# Editing a nanobody against a coil containing protein

The target is a coil containing protein, with the sequence: MSEVEKKREKLIGSIEKLTIALDEAKEEYKAFCQENPYEAPKQPTIHELRMMREKLGESKNEEHDKANKAAARRVERNKTIADAKGE

The starting nanobody, numbered sequentially along its chain, is: QVQLVETGGGLVQAGGSLRLSCAASGRTISTYRMAWFRQAPGTEREFVALIYLLGTTKYADSVKGRFVISRDNDKNMAYLQMNSLKSEDTAIYYCGAVELLSGSYYADPSEYAYWGQGTQVTVSS

Computed backbone of the complex, before any changes:
């Protein structure tokens, strides 16, 4: 086995050990959440809804808006192609 | 891009055995975790078995001791040896693959990037 191959296997082994540990941690977390579900979110009052609207009016991210619009255009284009193909 | 094709399904009597094969093409599976899932009519796809790159395995409780997952990276194949089959093992079996660098959780079918078409296993009494 070459020196490159020995190092490759060592790196893979390191990643696998951590991946297995992460998988086991996720198993434990998922089991805990199943036994202890999160509480339902509190419904906001009329006052809280008004405050949230004011805050949203102050903070907009143009970059996120551009990404959302581009994603929407791609979804609509794909639907148009599928409709032409499927009909 | 990895293409997966399952074979080896069929009709078998309870207590019998089948060996499923998953042939991969397009890329080597040497950097992928390989898994089998199954789906019976009217149910969600459920985890059956996983083999990591270096041979560590995980199994659903319902198949432990009866099923054996394996891989042959040189042939670009994964396998599922199914022994002591029961009627509740009747399902379409799917082979899936997840890249080494992915943090995806092995038992969640939505986290798998590649699937085969499935192969039907029917266990009669």
């Amino acid at each position: 086995m070459s020196e490159v191959e020995k190092k490759r296997e060592k790196l893979i082994g390191s990643i696998e050990k951590l991946t297995i540990a992460l998988d086991e941690a996720k198993e434990e977390y998922k089991a805990f959440c199943q036994e202890n579900p999160y509480e339902a979110p509190k419904q906001p009052t009329i006052h809280e809804l008004r405050m949230m609207r004011e805050k949203l009016g102050e903070s907009k991210n143009e970059e996120h808006d551009k990404a959302n619009k581009a994603a929407a255009r791609r979804v609509e284009r794909n639907k148009t192609i599928a409709d032409a193909k499927g009909e | 891009q990895v293409q997966l094709v399952e074979t080896g399904g069929g009709l078998v009597q309870a207590g019998g055995s089948l060996r499923l094969s998953c042939a991969a093409s397009g890329r080597t599976i040497s950097t992928y975790r390989m898994a089998w899932f199954r789906q019976a009519p009217g149910t969600e796809r459920e985890f059956v078995a996983l083999i990591y790159l270096l041979g560590t395995t995980k199994y659903a409780d319902s198949v432990k001791g009866r099923f054996v997952i394996s891989r042959d990276n040189d042939k670009n194949m994964a396998y599922l040896q199914m022994n002591s089959l029961k009627s509740e093992d009747t399902a379409i079996y799917y082979c899936g693959a997840v890249e080494l660098l992915s943090g995806s959780y092995y038992a969640d079918p939505s986290e798998y990037a590649y699937w085969g078409q499935g192969t039907q296993v029917t266990v009669s009494s």

Every structure here, and every gain, loss or tie in binding, is a computational estimate rather than a measurement.

## CDR2 and CDR1

The first step is L54->F in the binder's CDR2, and its computed effect on binding is flat. Like leucine, phenylalanine rests against the target's I12 and E16, although the backbone hydrogen bond to E16 disappears. The larger ring brings no evident benefit, so the starting design remains the current lead.

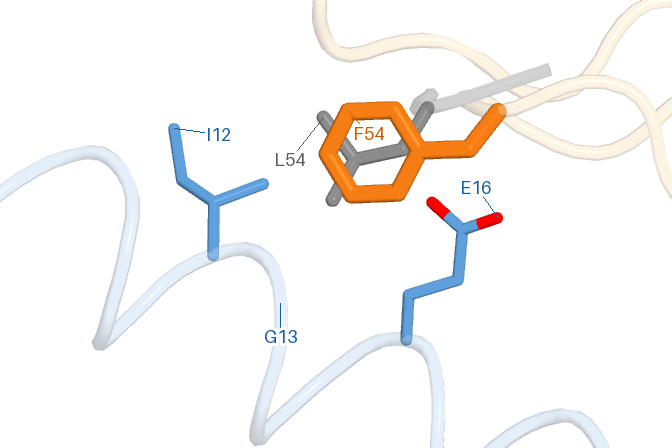
L54->F near the target's I12, G13 and E16, with the old side chain gray, the new one orange and target residues blue. Each close-up shows one of several predicted models, with close polar atoms joined by dashes; the text goes by what most predictions agree on, which may be fewer bonds.

Should Y52->R be adopted in CDR2, the target is predicted to be held far more weakly. Y52 lies against the target's E16 and I20 and hydrogen-bonds to D23, whereas the variant has no reliable bound structure. Arginine might seem suited to acidic neighbors, but it probably cannot replace a rigid ring that combines packing with a well-placed hydroxyl.

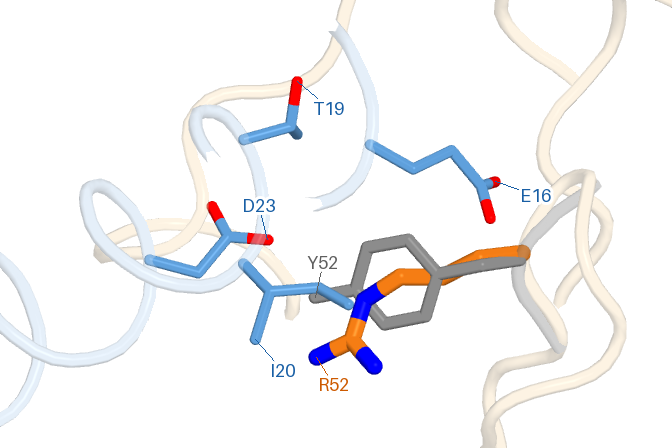
Y52->R laid onto the earlier design's pose, near the target's E16, T19, I20 and D23.

The T56->I variant, also in CDR2, is predicted to associate less readily than the current lead. T56 touches the target's I20, seemingly a good partner for isoleucine, yet the variant cannot be placed with confidence. Threonine's smaller size or its hydroxyl may matter.

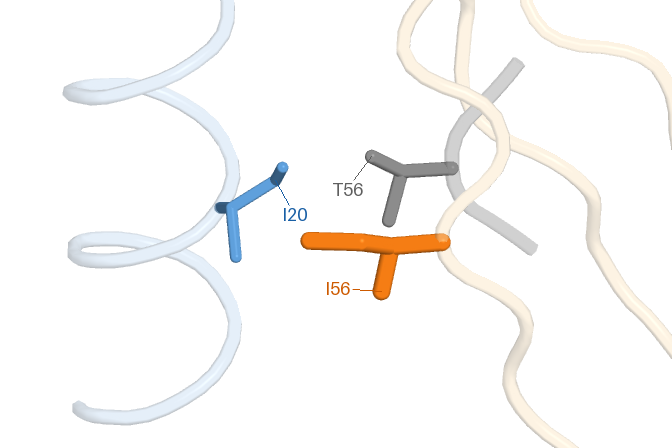
T56->I beside the target's I20.

With R33->Y + Y52->W installed, the nanobody is expected to prove a far inferior binder. R33, in CDR1, normally leans on the target's T19, and no dependable binding mode survives. Tryptophan lacks the hydroxyl that Y52 offers D23, but either edit could be responsible.

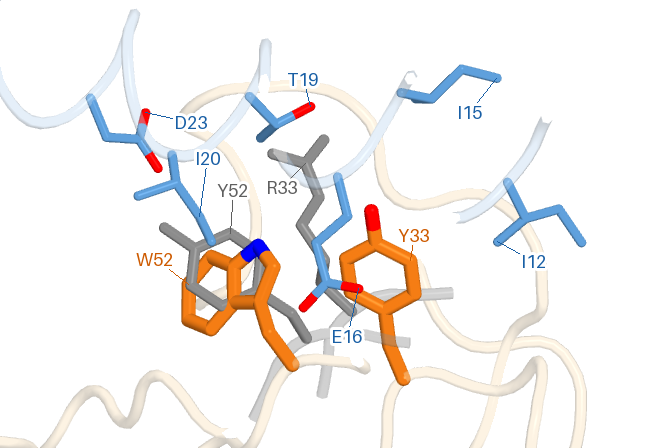
R33->Y + Y52->W with the target's I12, I15, E16, T19, I20 and D23.

## The far end of CDR3

Computed against the current lead, D108->Y + E111->G is strongly positive for binding. Neither original residue has a steady target contact; afterward, Y108 grazes the target's K30 and G111 still has none. So light a touch hardly explains the gain. Removing negative charge may help opposite a helix bearing E16, D23, E24 and E27, or the loop may settle differently. The pair is carried forward, with neither edit individually credited.

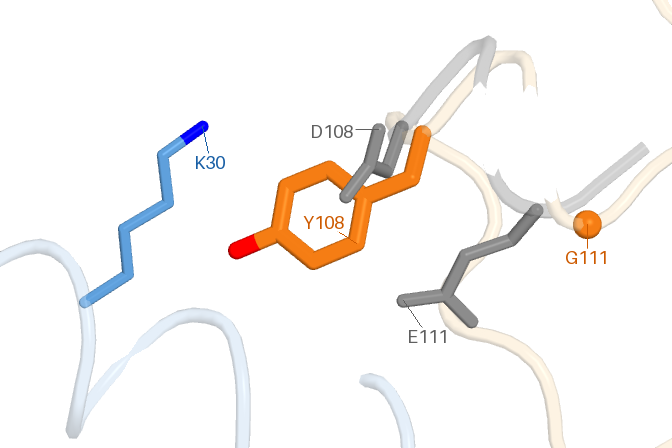
D108->Y + E111->G with the target's K30.

Should A107->M + G111->E be adopted, the modelled hold on the target weakens. Neither position steadily touches the target before or after, but the backbone hydrogen bond to the target's K26 passes from the binder's G103 to S104, suggesting a loop shift. The restored acid could be costly, though so could the bulkier methionine.

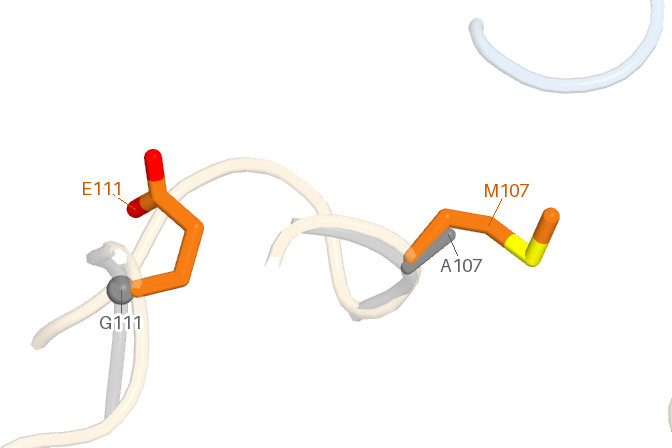
A107->M + G111->E, with no target residue close enough to be drawn.

## CDR2 positions 58 and 53

The K58->G variant is predicted to associate far less readily than the current lead. K58 forms salt bridges with the target's E24 and E27. Glycine removes that charge pairing and loosens the backbone, which plausibly explains why no trustworthy complex emerges.

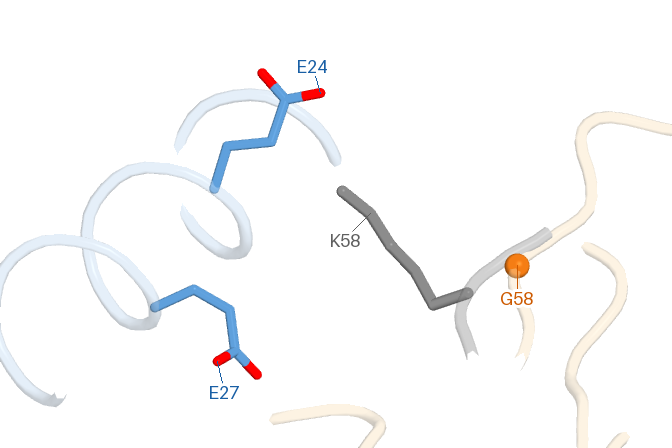
K58->G opposite the target's E24 and E27.

With L53->I installed, the nanobody is expected to prove a superior binder. Both residues make the same backbone hydrogen bond to the target's E16, so the contacts do not explain the gain. Isoleucine branches closer to the backbone and may steady the loop. This variant becomes the current lead, keeping Y108 and G111.

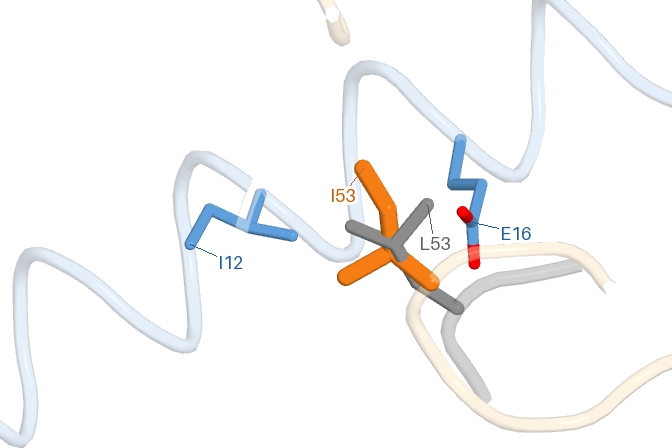
L53->I near the target's I12 and E16.

## The tyrosines of CDR3

For Y108->P, the computed outcome is strongly negative for binding. In the current lead, Y108 rests on the target's K30, while proline makes no lasting contact. Also lost are the binder's K58 salt bridge to E27, L100 packing on I12 and G103 hydrogen bond to K26. Such scattered losses suggest that proline distorts the loop or shifts the whole binder.

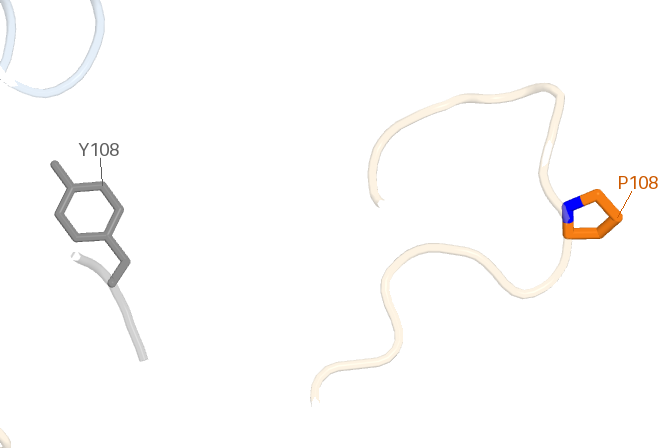
Y108->P, with the old binder laid onto the new pose and no target residue close enough to be drawn.

Should Y108->G + P109->E be adopted, the predicted grip on the target becomes much weaker. The K30 contact goes, and E109, like the proline before it, finds no steady partner. The binder's K58 loses E27, and Y105 loses D23. The missing ring, extra flexibility and added acid could all contribute.

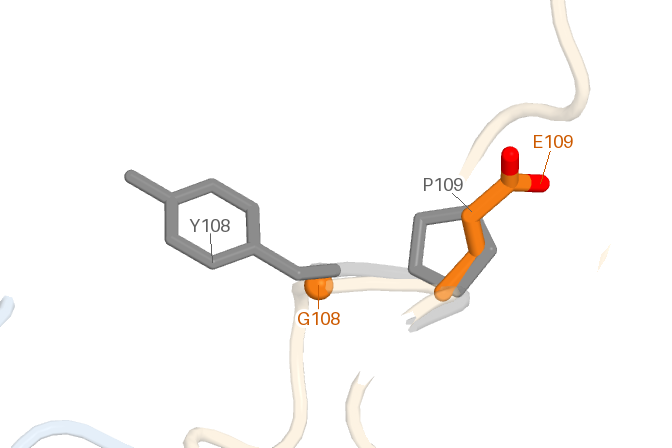
Y108->G + P109->E, with the old binder laid onto the new pose and no target residue near enough to show.

The Y105->N + Y106->R variant is modelled as associating far less readily than the current lead. Y105 spreads across the target's D23, K26, E27 and K30, while Y106 lies on D23 and E27 and hydrogen-bonds to E27. Without them, the binding mode is uncertain. Flat rings probably suit this charged patch because they can cover the carbon stems of its side chains.

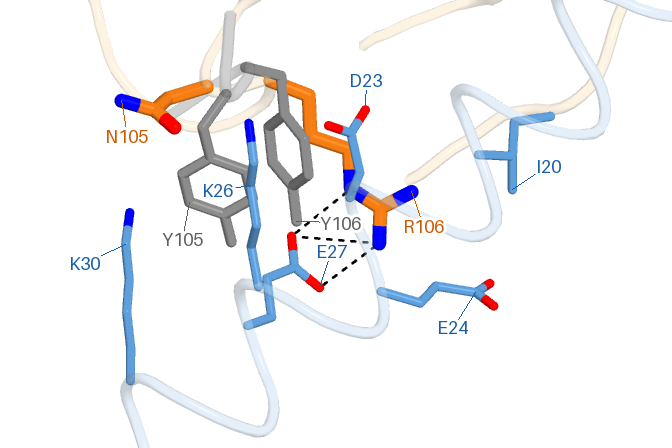
Y105->N + Y106->R with the target's I20, D23, E24, K26, E27 and K30.

## Positions 53 and 101

With I53->R + L101->I installed, the nanobody is expected to be a much poorer binder. In the current lead, I53 bonds through its backbone to the target's E16, and L101 in CDR3 just brushes I15. The variant yields no convincing complex. Arginine may be unwelcome near the target's nonpolar I12 and I15, but the edits cannot be separated.

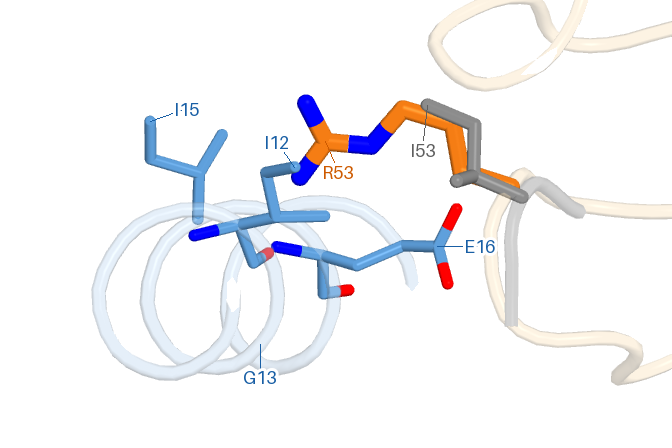
I53->R laid onto the earlier design's pose, near the target's I12, G13, I15 and E16.

Computed against the current lead, I53->L + L101->S is strongly negative for binding, and the bound position is unresolved. An earlier lead docked with L53 and differs from this variant only at 101, which points to the serine. Despite its faint contact with the target's I15, L101 may provide nonpolar bulk that supports CDR3.

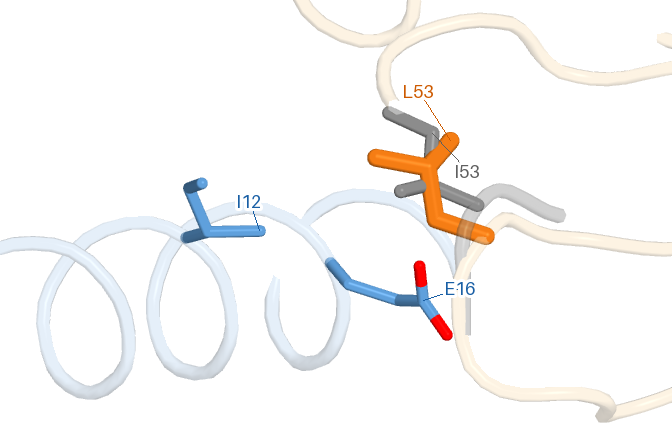
I53->L near the target's I12 and E16.

## CDR3 positions 103 and 105

Should Y105->F be adopted, the target is predicted to be held about equally tightly. Phenylalanine still covers the target's D23, K26 and E27, giving up only K30. The hydroxyl thus appears dispensable, but with no gain the current lead keeps Y105.

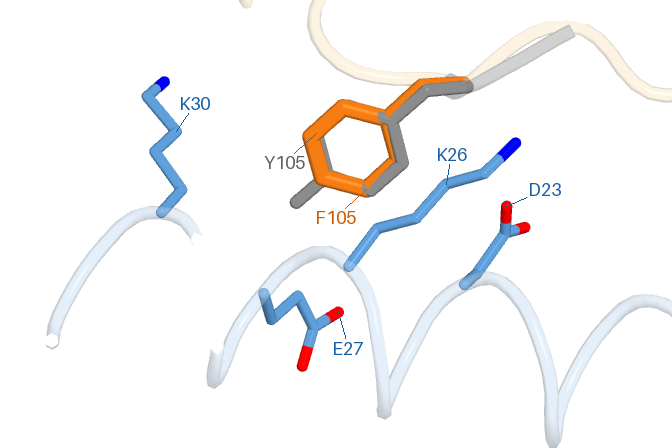
Y105->F against the target's D23, K26, E27 and K30.

The G103->E + Y105->N variant is predicted to associate less readily than the current lead. Position 103 trades its backbone hydrogen bond to the target's K26 for a salt bridge, and the binder's Y108 gains a hydrogen bond to K30. N105, however, has no steady contact. The new polar links seemingly fail to repay the lost ring packing.

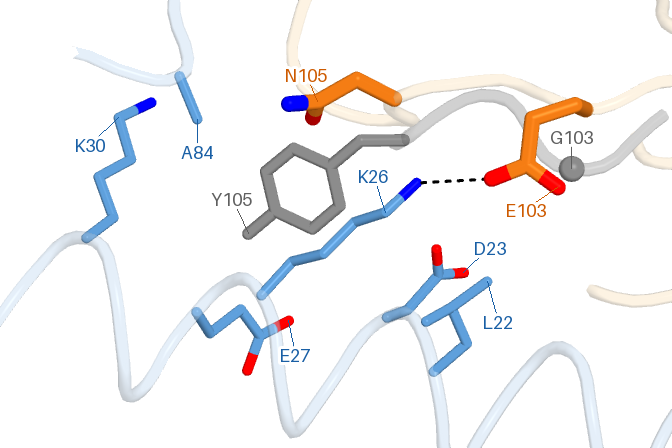
G103->E + Y105->N with the target's L22, D23, K26, E27, K30 and A84.

## Facing the target from I12 to D23

With R33->Y + Y52->R installed, the nanobody is expected to prove a far weaker binder. The residues that meet the target's T19 and its E16, I20 and D23 are replaced, and no reliable docking remains. Y52->R alone did similar damage in the starting design, so the effect of R33->Y stays unknown.

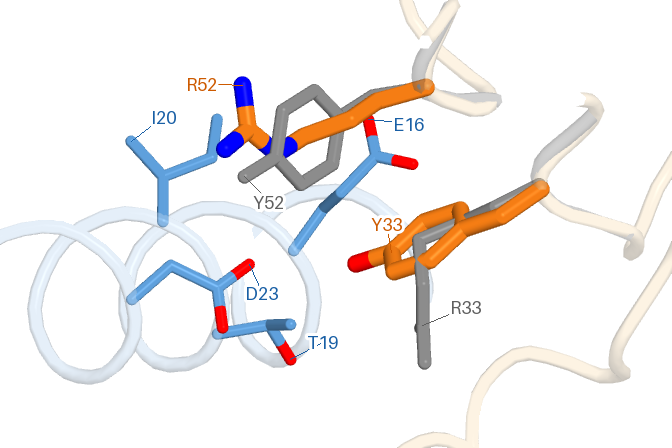
R33->Y + Y52->R laid onto the earlier design's pose, near the target's E16, T19, I20 and D23.

For L100->R + G103->A in CDR3, the computed outcome is strongly negative for binding. L100 nestles against the target's I12 and I15, and G103's backbone bonds to K26; the variant cannot be positioned reliably. A complex still formed with glutamate at 103, so a charge against the isoleucines is the likelier cause, though it is not tested alone.

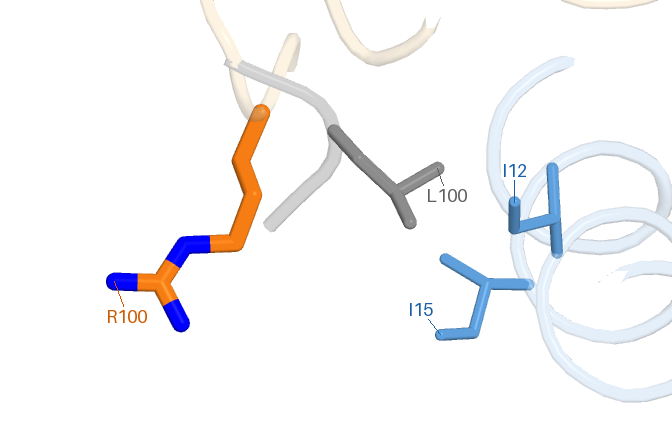
L100->R laid onto the earlier design's pose, near the target's I12 and I15.

Should L54->R be adopted in CDR2, the modelled hold on the target stays about the same. Arginine keeps leucine's packing and backbone hydrogen bond with the target's E16 and also touches G13, but forms no salt bridge. As with phenylalanine, the position appears tolerant, and L54 stays.

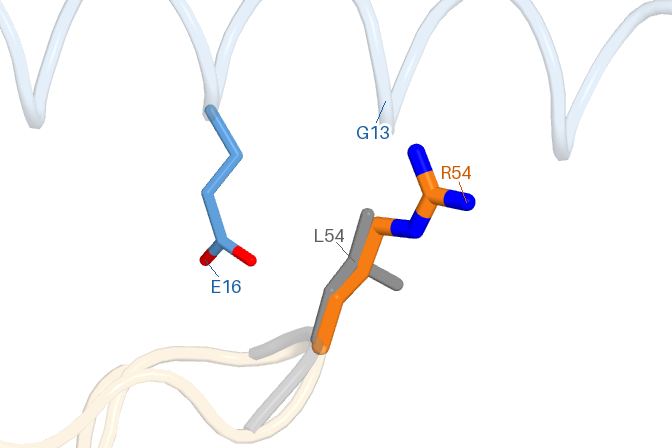
L54->R near the target's G13 and E16, with the old binder laid onto the new pose.

## The whole interface

The best design carries L53->I + D108->Y + E111->G and is predicted to bind far better than the start, with moderate confidence in its modelled interface.

Its sequence is: QVQLVETGGGLVQAGGSLRLSCAASGRTISTYRMAWFRQAPGTEREFVALIYILGTTKYADSVKGRFVISRDNDKNMAYLQMNSLKSEDTAIYYCGAVELLSGSYYAYPSGYAYWGQGTQVTVSS

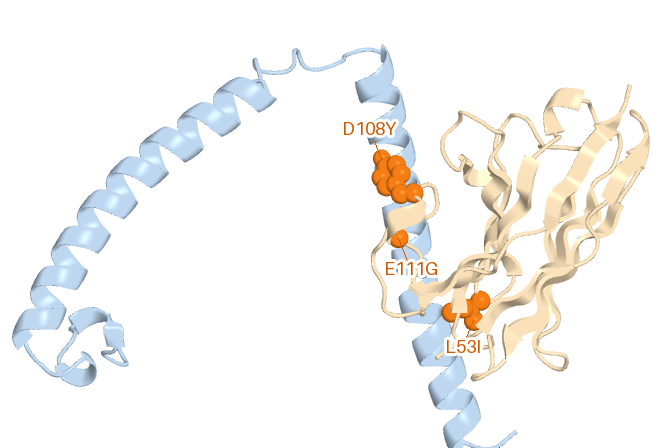
The final complex, with the target pale blue, the binder pale orange and side chains that differ from the start as orange spheres.

The predictions favor a binder that follows the target's helix from I12 to K30. At the nonpolar end, they favor leucines at binder positions 100 and 101 near I12 and I15, and isoleucine at 53, whose backbone bonds to E16. Position 54 accepts leucine, phenylalanine or arginine. In the middle, they favor Y52 for packing and its hydrogen bond to D23, a small T56 against I20, and a positive K58 opposite E24 and E27. R33 on T19 is retained but never tested alone.

Toward K26 and K30, the models favor aromatic cover: tyrosine or phenylalanine at 105, Y106, and Y108 paired with G111, while G103's backbone meets K26. They disfavor removing those rings, proline at 108, serine at 101 and losing K58, and they hint against extra acids in CDR3. Although this face of the target is acidic, no newly introduced arginine improves predicted binding, so charge appears useful only where it reaches a partner without sacrificing packing.